# Refining a minibinder against a bacterial Knr4/Smi1-like domain-containing protein

The starting design is a helical minibinder of 75 residues, modelled against a bacterial Knr4/Smi1-like domain-containing protein. Its first helix lies across a largely hydrophobic surface of strands and loops, with its third helix alongside. All structures and binding outcomes here are computed predictions, with no affinity measurements behind them.

Target: MKMKNFLKCCEDLVIQESGASALELEKLKARQFPQTHLDLLSITNGLEFYGGYYRLFGTDSAQAITLDSWNSDELWKDVWRDYASDYYFFGMSAIGDQFAYRLKDGNIQSHQVYYLDGITMDVIEIYDSFEAFFEREFVLKAQGGMESIFVSARERFGNLDLSTSCIYSPSLMIVNDPSVENLMLLPTKDVMTINGDLLVQLSDSEESITKLEQYLDALGRARVKVVFDRD

Starting binder: MSEREELLRKAFFLALEVSNYYIPLDKIMTDEEMEEVEKIFEEILAEFPEEERASVREAFDYHMRIVRELKRKAQ

Structure prediction before any mutation:
């Protein structure tokens, strides 16, 4: 009830004209998506909120990101190694925070929703259901509770589409400056590969950084190598 | 990948190169290096749509302000 009213009345939404197909919904049901999430997808096949600073993915291959593509091992999850392997990601914030279900044996284990930090993959919040997650992160935030970083980022960068996100540069793991002045725009997939590279390499070493080296991998993805003193 | 995505990537990678001058404590960017970086940035910026240029410049200039301030303090 609150979800349908929110979709109808909220000015800061971009929705799709149609829901996911019955075939696509059956595939997601077989993956054990919660019914309230399937209900949303039956109304709108993905959505963007607050100028694209919050996003829920759909199944339409014409979109820059789909549920299937975002969870491919070849897009970004492989870069994150074990930090990302036990989740199915269904949405994100524009700074790379992830909205996910936890996996067991490749299947969604429960109806709980995990809000995961886009730099560390630390659990920020666990919601008991998709409905509770949607109420807190979308419905209530539409009433004036949006986090100041997204308010400031939107003022600076305007609305974003799915393919564009924000990255701290340098990463908060290197210089803890969470201000909007430290944000740059980057392709959404590159935000994930760069942040993942930094998390993995900085978590594995206690040495001082001497250099950050950019490169493209064999798949053409933006990558970063951290060079340490002992290197 | 689109032309816009390539431009965003180029701007970010240039900023990352600039950040290497202040992440390690022992490197000061020379006037010649600053001029070269700023010239490259202006070439990248010119390819963005006009309405995006102010925000892209502001994001990049954050890094150049840090480098300039560290240079002033070292003198």
């Amino acid at each position: 009830m609150k979800m349908k009213n929110f979709l109808k009345c909220c000015e800061d939404l971009v929705i799709q004209e149609s829901g996911a197909s019955a075939l696509e919904l059956e595939k997601l049901k077989a993956r054990q998506f919660p019914q309230t999430h399937l209900d949303l997808l039956s109304i709108t096949n993905g959505l963007e909120f607050y100028g694209g600073y919050y996003r829920l993915f759909g199944t339409d291959s014409a979109q820059a990101i789909t549920l299937d593509s975002w969870n491919s091992d070849e897009l970004w999850k492989d870069v994150w190694r074990d930090y990302a392997s036990d989740y199915y990601f269904f949405g994100m914030s524009a700074i790379g925070d992830q909205f996910a279900y936890r996996l067991k044996d490749g299947n969604i284990q429960s109806h709980q929703v995990y809000y995961l930090d886009g730099i560390t993959m630390d659990v920020i919040e666990i919601y008991d259901s998709f409905e509770a997650f949607f109420e807190r992160e979308f419905v209530l935030k539409a009433q004036g509770g949006m986090e100041s970083i997204f308010v400031s980022a939107r003022e600076r960068f305007g609305n974003l589409d799915l393919s564009t996100s924000c990255i701290y540069s340098p990463s908060l793991m290197i210089v803890n400056d969470p201000s909007v002045e430290n944000l740059m725009l980057l392709p959404t997939k590159d935000v994930m590969t760069i942040n993942g590279d930094l998390l993995v390499q900085l978590s594995d070493s206690e040495e001082s950084i001497t250099k950050l080296e950019q490169y493209l991998d064999a798949l053409g993805r933006a990558r970063v190598k951290v060079v340490f003193d002992r290197d | 990948m689109s032309e816009r995505e390539e431009l965003l990537r180029k701007a970010f990678f240039l900023a990352l190169e600039v950040s290497n001058y202040y992440i390690p404590l022992d490197k000061i960017m020379t006037d010649e290096e600053m001029e070269e970086v700023e010239k490259i940035f202006e070439e990248i910026l010119a390819e963005f749509p006009e309405e995006e240029r102010a925000s892209v410049r502001e994001a990049f200039d954050y890094h150049m302000r840090i480098v300039r301030e560290l240079k002033r303090k070292a003198q």

Residues numbered up to 75 belong to the binder, and higher numbers to the target. In helix 1, Leu8, Phe12, Phe13 and Leu16 present nonpolar side chains, Arg9 forms a salt bridge with Asp190, and Asn20 hydrogen-bonds to the Leu212 backbone. Helix 3 reaches Arg156 through Glu58 and Ser169 through His63.

Each round alters the template, meaning the best design so far, and is judged against it.

## Round 1: His63Asn

His63Asn gives a poorer predicted binder. In helix 3, histidine rests against Ser169 and hydrogen-bonds to its backbone, whereas asparagine only grazes Ser169 and Pro170. The shorter side chain probably cannot reach its partner, and the template keeps histidine.

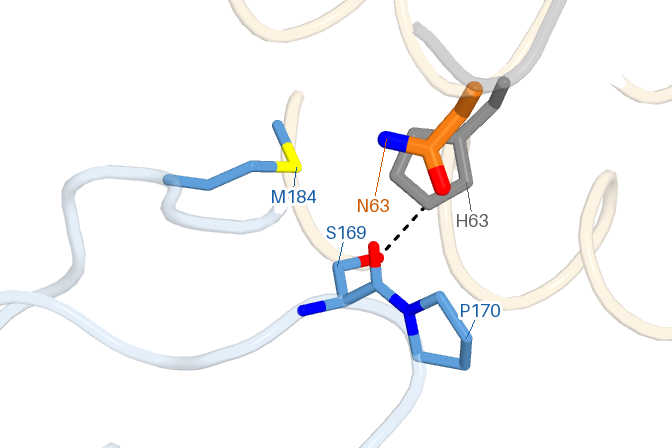
His63Asn near Ser169, Pro170 and Met184, with the old side chain gray, the new one orange and target residues blue. Each close-up shows one of several predicted models, with close polar atoms joined by dashes; the text goes by what most predictions agree on, which may be fewer bonds.

## Round 2: Ile23Thr

With Ile23Thr, the modelled interaction gets stronger. At this position late in helix 1, threonine retains Pro170 and Ile174, gives up Ile209 and Leu212, and gains Val175. Elsewhere, Phe13 reaches Ile194 and Leu25 reaches Thr210. No new hydrogen bond appears, so the smaller side chain may simply let the helix settle better. This design becomes the template.

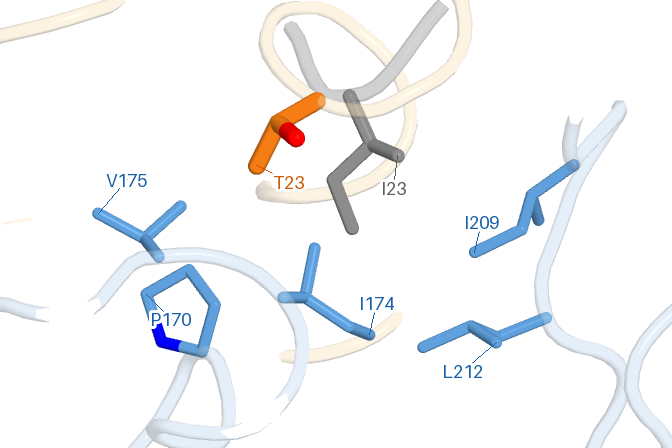
Ile23Thr among Pro170, Ile174, Val175, Ile209 and Leu212.

## Round 3: Glu5Tyr + Thr23Val

Glu5Tyr + Thr23Val is expected to be a weaker binder. Tyrosine adds Ser163 to the existing Pro187 contact, but the nearby Arg4 loses its hydrogen bond to Thr164. Valine, shaped like threonine but lacking the hydroxyl, trades Pro170 and Val175 for Ile209. Either replacement could be responsible, and neither is kept.

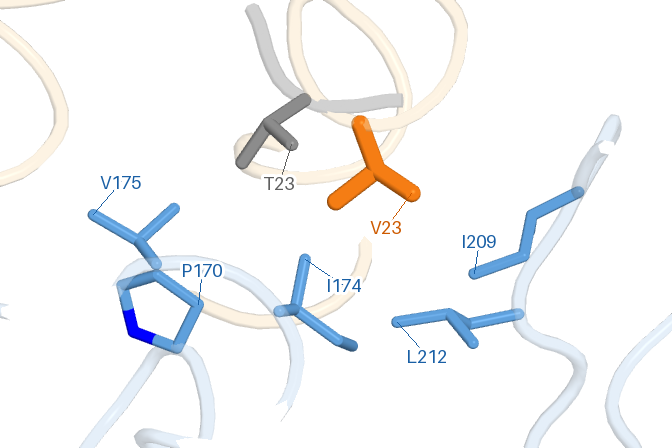
Thr23Val beside Pro170, Ile174, Val175 and Ile209.

## Round 4: Phe12Leu + Tyr62Trp

The pair Phe12Leu + Tyr62Trp is inferior by the score. Phenylalanine spans Ile167, Ser169, Leu186 and Ile194; leucine picks up Met184 but lets go of Ser169 and Ile194. Tryptophan preserves tyrosine's contacts with Glu181 and Asn182. The lost ring at position 12 is therefore the likelier cause, though untested alone, and both are discarded.

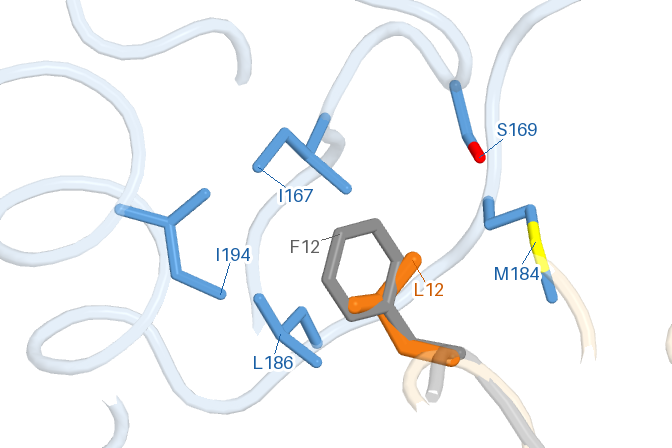
Phe12Leu among Ile167, Ser169, Met184, Leu186 and Ile194.

## Round 5: Leu8Met + Thr23Ile

Leu8Met + Thr23Ile weakens the modelled interaction. Methionine covers Leu185, Leu186 and Pro187 as leucine does, and adds Thr164. Restoring isoleucine forfeits Val175, and Glu58 comes close to the like-charged Glu181. Round 2 makes isoleucine a plausible culprit, but methionine's share is unknown. The template stands.

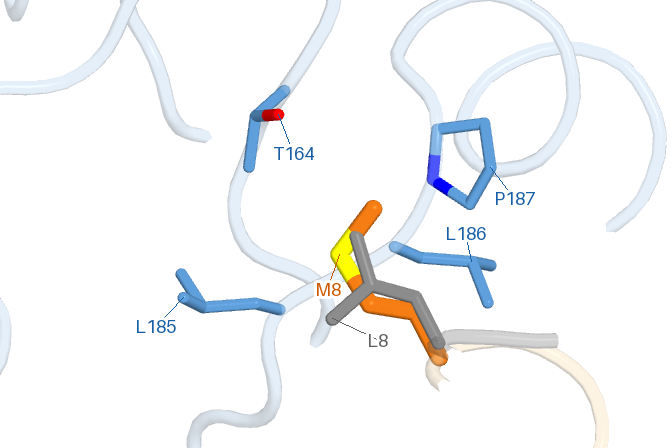
Leu8Met beside Thr164, Leu185, Leu186 and Pro187.

## Round 6: Leu25Ala

Leu25Ala leaves predicted binding about the same. Leucine lies against Thr210 and Lys211, while alanine merely brushes Thr210. These contacts at the end of helix 1 seem to contribute little, but without a gain the replacement is not adopted.

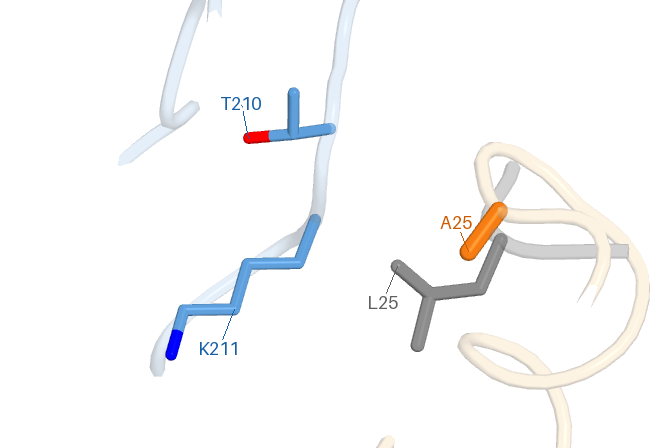
Leu25Ala next to Thr210 and Lys211.

## Round 7: Ala15Leu

Ala15Leu makes a poorer predicted binder. Both side chains meet Met184, so the added bulk finds no new partner. Farther along helix 1, Arg4 loses its bond to Thr164, and Arg9 leaves Leu216 and Ala222. Leucine may be pushing the helix out of position, and alanine stays.

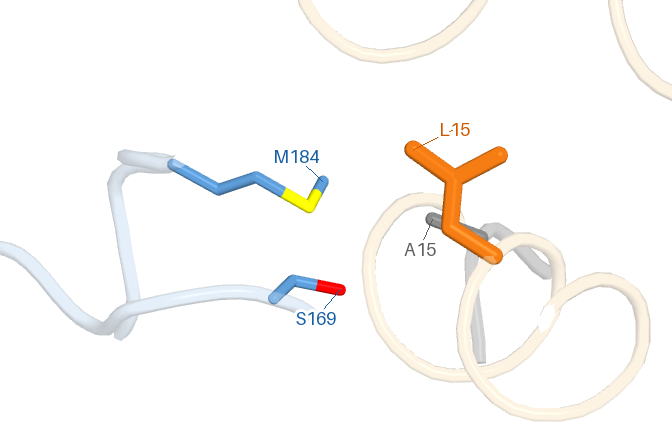
Ala15Leu near Ser169 and Met184.

## Round 8: Leu16Met + His63Tyr

Leu16Met + His63Tyr is level with the template by the score. Methionine keeps Leu212 and extends to Val224. Tyrosine maintains the Ser169 backbone bond that asparagine lost, and also touches Met184. Lost contacts at Asn20, Tyr22 and Thr23 may offset these additions, and neither replacement is retained.

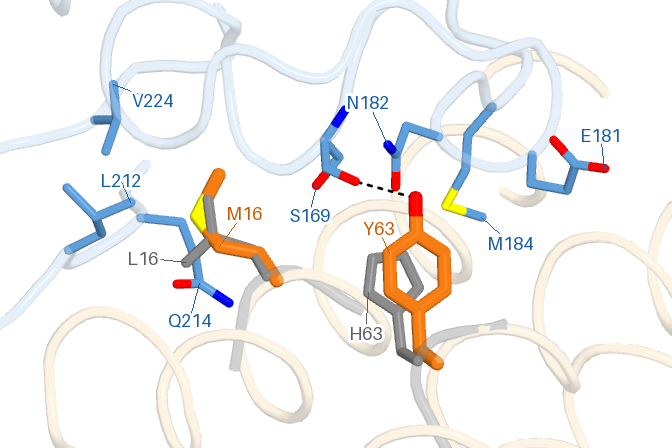
His63Tyr and Leu16Met with Ser169, Met184, Leu212 and Val224.

## Round 9: Glu5Ala + Phe12Tyr

After Glu5Ala + Phe12Tyr, the modelled interaction is essentially unchanged. Alanine gives up most of glutamate's contact with Pro187, while tyrosine meets the same partners as phenylalanine. That patch appears to accept either ring. The template stays as it is.

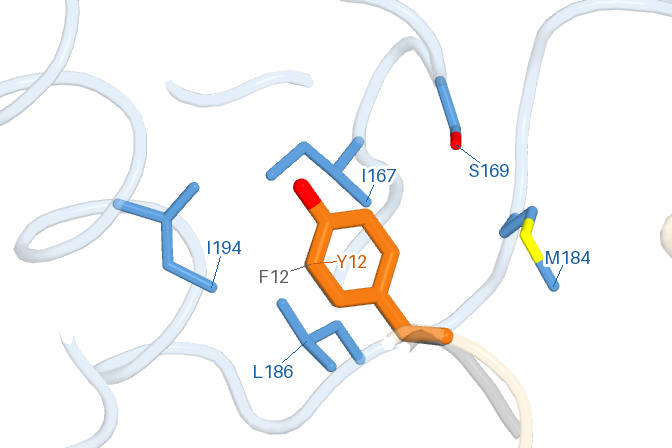
Phe12Tyr among Ile167, Ser169, Leu186 and Ile194.

## Round 10: Phe13Tyr

Phe13Tyr is expected to bind about as well as the template. The ring stays against Gln214 and Ala222, leaves Ile194, and hydrogen-bonds to the backbones of Tyr215 and Arg223. Such bonds may only repay the cost of taking a hydroxyl out of water. Phenylalanine remains.

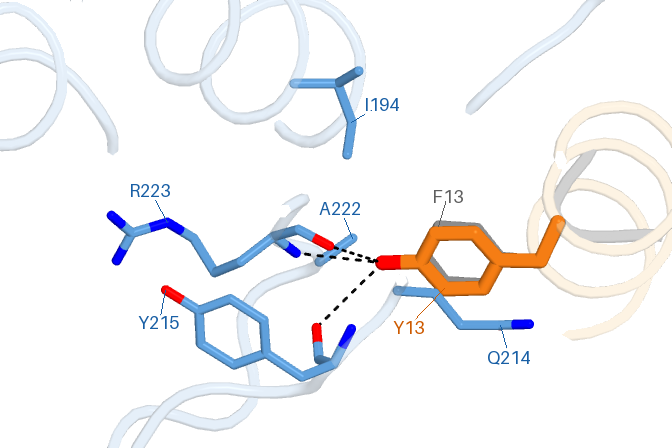
Phe13Tyr near Ile194, Gln214, Tyr215, Ala222 and Arg223.

## Round 11: Glu5Leu

Glu5Leu makes no clear difference to predicted binding. Leucine adds Ser163 to the Pro187 contact, while Leu8 slips off Pro187. Position 5 apparently needs no charge and gains little from hydrophobicity, so glutamate is left in place.

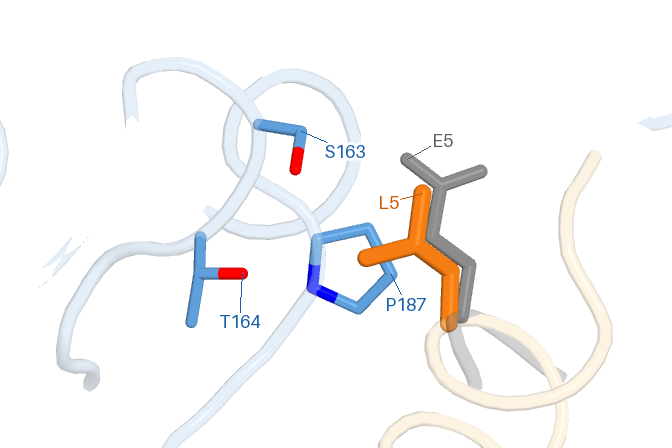
Glu5Leu beside Ser163, Thr164 and Pro187.

## Round 12: Phe13Leu

Phe13Leu is a comparable predicted binder. Leucine holds on to Gln214 but no longer reaches Ile194 or Ala222. Together with round 10, this suggests that the exact side chain matters little here. The replacement is not carried forward.

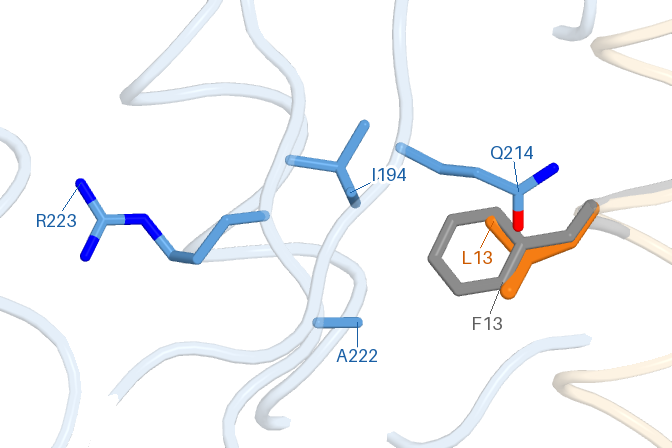
Phe13Leu near Ile194, Gln214 and Ala222.

## Round 13: Tyr22Lys + Leu25Phe

By the score, Tyr22Lys + Leu25Phe is neither superior nor inferior. Lysine only skims Pro170, where tyrosine rested. Phenylalanine spreads beyond Thr210 and Lys211 to Ile174, Ile209 and Leu212, but Thr23 loses Pro170 and Ile174. Gains and losses may cancel, and the template is unaltered.

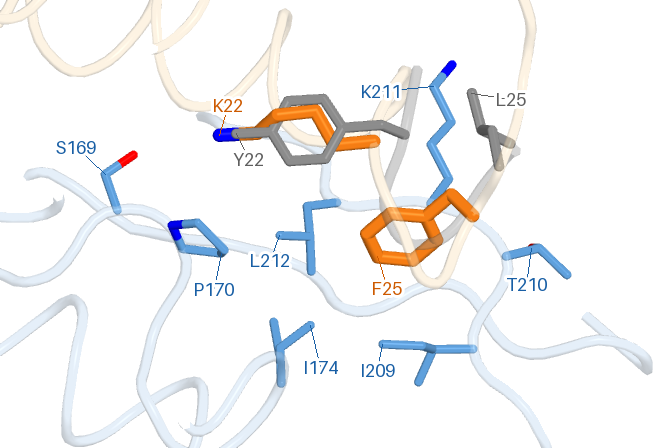
Leu25Phe and Tyr22Lys with Pro170, Ile174, Ile209, Thr210, Lys211 and Leu212.

## Round 14: Pro24Leu + Ser55Ala

Pro24Leu + Ser55Ala yields a better predicted binder. Leucine keeps proline's contacts with Ile209 and Lys211 and exchanges Thr210 for the nonpolar Ile174 and Leu212. In helix 3, alanine sits against Phe157 as serine did. Greater hydrophobic burial could explain the gain, and both new residues suit a helix, but their contributions cannot be separated. Both enter the template.

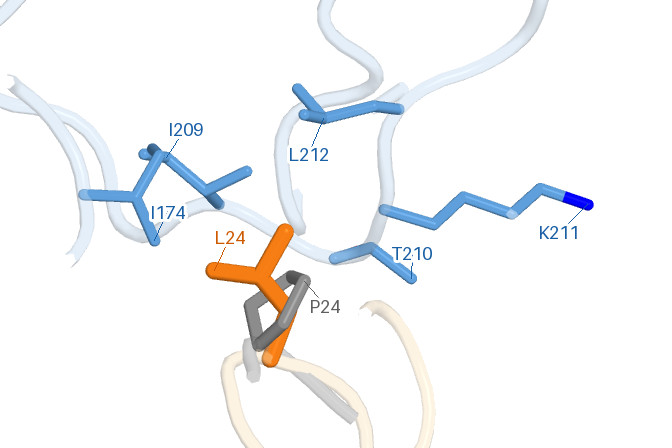
Pro24Leu among Ile174, Ile209, Thr210, Lys211 and Leu212.

## Round 15: Tyr22Val

Tyr22Val is expected to be a much weaker binder. In this template tyrosine only grazes Pro170, and valine makes no lasting target contact, a loss too small to explain the result. Thr23 also loses Pro170, and Leu24 loses Ile174. Since lysine was tolerated in the round 13 pair, valine's β-branching may be disturbing the helix end. Tyrosine stays.

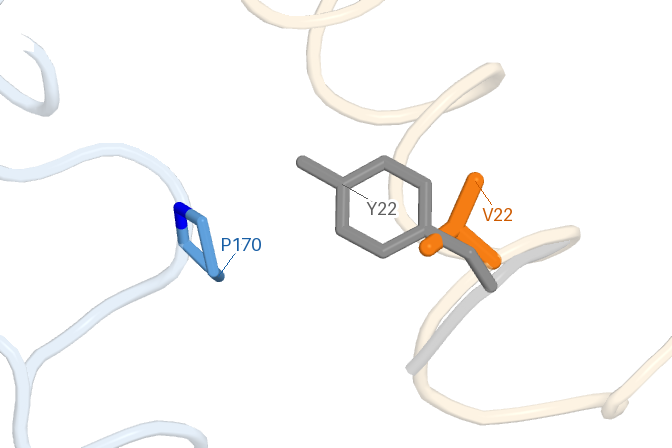
Tyr22Val near Pro170.

## Round 16: Ala15Asn

The modelled interaction gets weaker with Ala15Asn. Asparagine still meets Met184, but Glu58 loses its backbone hydrogen bond to Arg156. Polar and nonpolar enlargements have now both fared worse, which points to limited room. Alanine is retained.

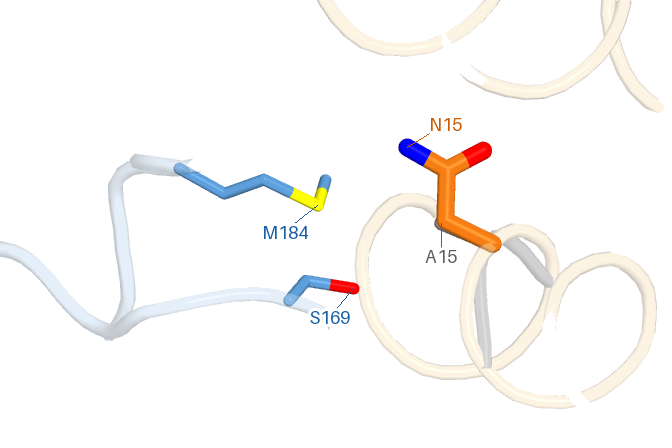
Ala15Asn near Ser169 and Met184.

## Round 17: Leu8Ala + Leu16Phe

Leu8Ala + Leu16Phe is a far poorer predicted binder. Alanine scarcely reaches Leu185, Leu186 and Pro187, and the Arg4 bond to Thr164 disappears. Phenylalanine contacts Leu212 and Val224, as methionine did in round 8. Uncovering the hydrophobic patch at position 8 is the likelier cause, although the bulky ring could contribute. Both leucines remain.

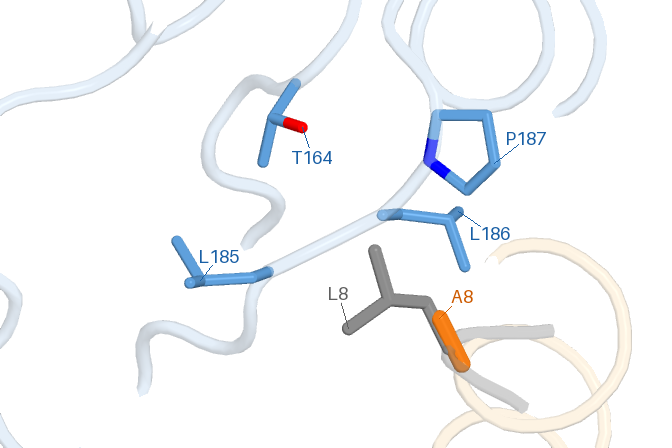
Leu8Ala beside Thr164, Leu185, Leu186 and Pro187.

## Round 18: Arg9Trp + Asn20Gln

Arg9Trp + Asn20Gln proves inferior by the score. Tryptophan gains Leu186, Ile194 and a hydrogen bond to Gln214, but sacrifices the Asp190 salt bridge and the Gly220 backbone bond. Phe12 and Phe13 both lose Ile194. Glutamine preserves asparagine's bond to the Leu212 backbone, so suspicion falls mainly on tryptophan, without proof. Neither is kept.

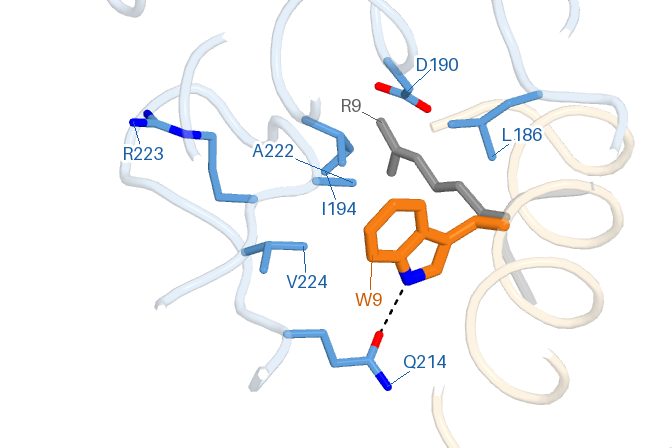
Arg9Trp with Leu186, Asp190, Ile194, Gln214 and Ala222.

## The final design: Ile23Thr + Pro24Leu + Ser55Ala

The round 14 template is the best overall. It is a better predicted binder than the starting design, and its interface is modelled with confidence.

Final binder: MSEREELLRKAFFLALEVSNYYTLLDKIMTDEEMEEVEKIFEEILAEFPEEERAAVREAFDYHMRIVRELKRKAQ

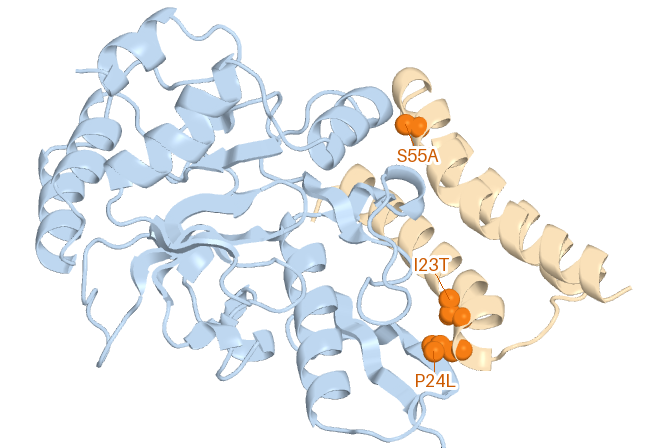
The whole final complex, with the target pale blue, the binder pale orange and the changed side chains as orange spheres.

The predictions favor a hydrophobic face on helix 1: leucine at position 8 against Leu185, Leu186 and Pro187, an aromatic ring at 12 spanning Ile167 to Ile194, and a nonpolar residue at 16 against Leu212. Around it they favor arginine at 9 for Asp190, an amide at 20 for the Leu212 backbone, and a side chain at 63 that can bond to the Ser169 backbone. Several of these preferences rest on paired replacements.

Small residues are favored at 15 (alanine, against Met184) and 23 (threonine, beside Pro170, Ile174 and Val175), as is the combination of Leu24 and Ala55. Positions 5, 13 and 25 appear tolerant. The predictions argue against enlarging 15, placing valine at 22 or asparagine at 63, and, less certainly, shrinking 8 or 12 or trading the Arg9 salt bridge for bulk.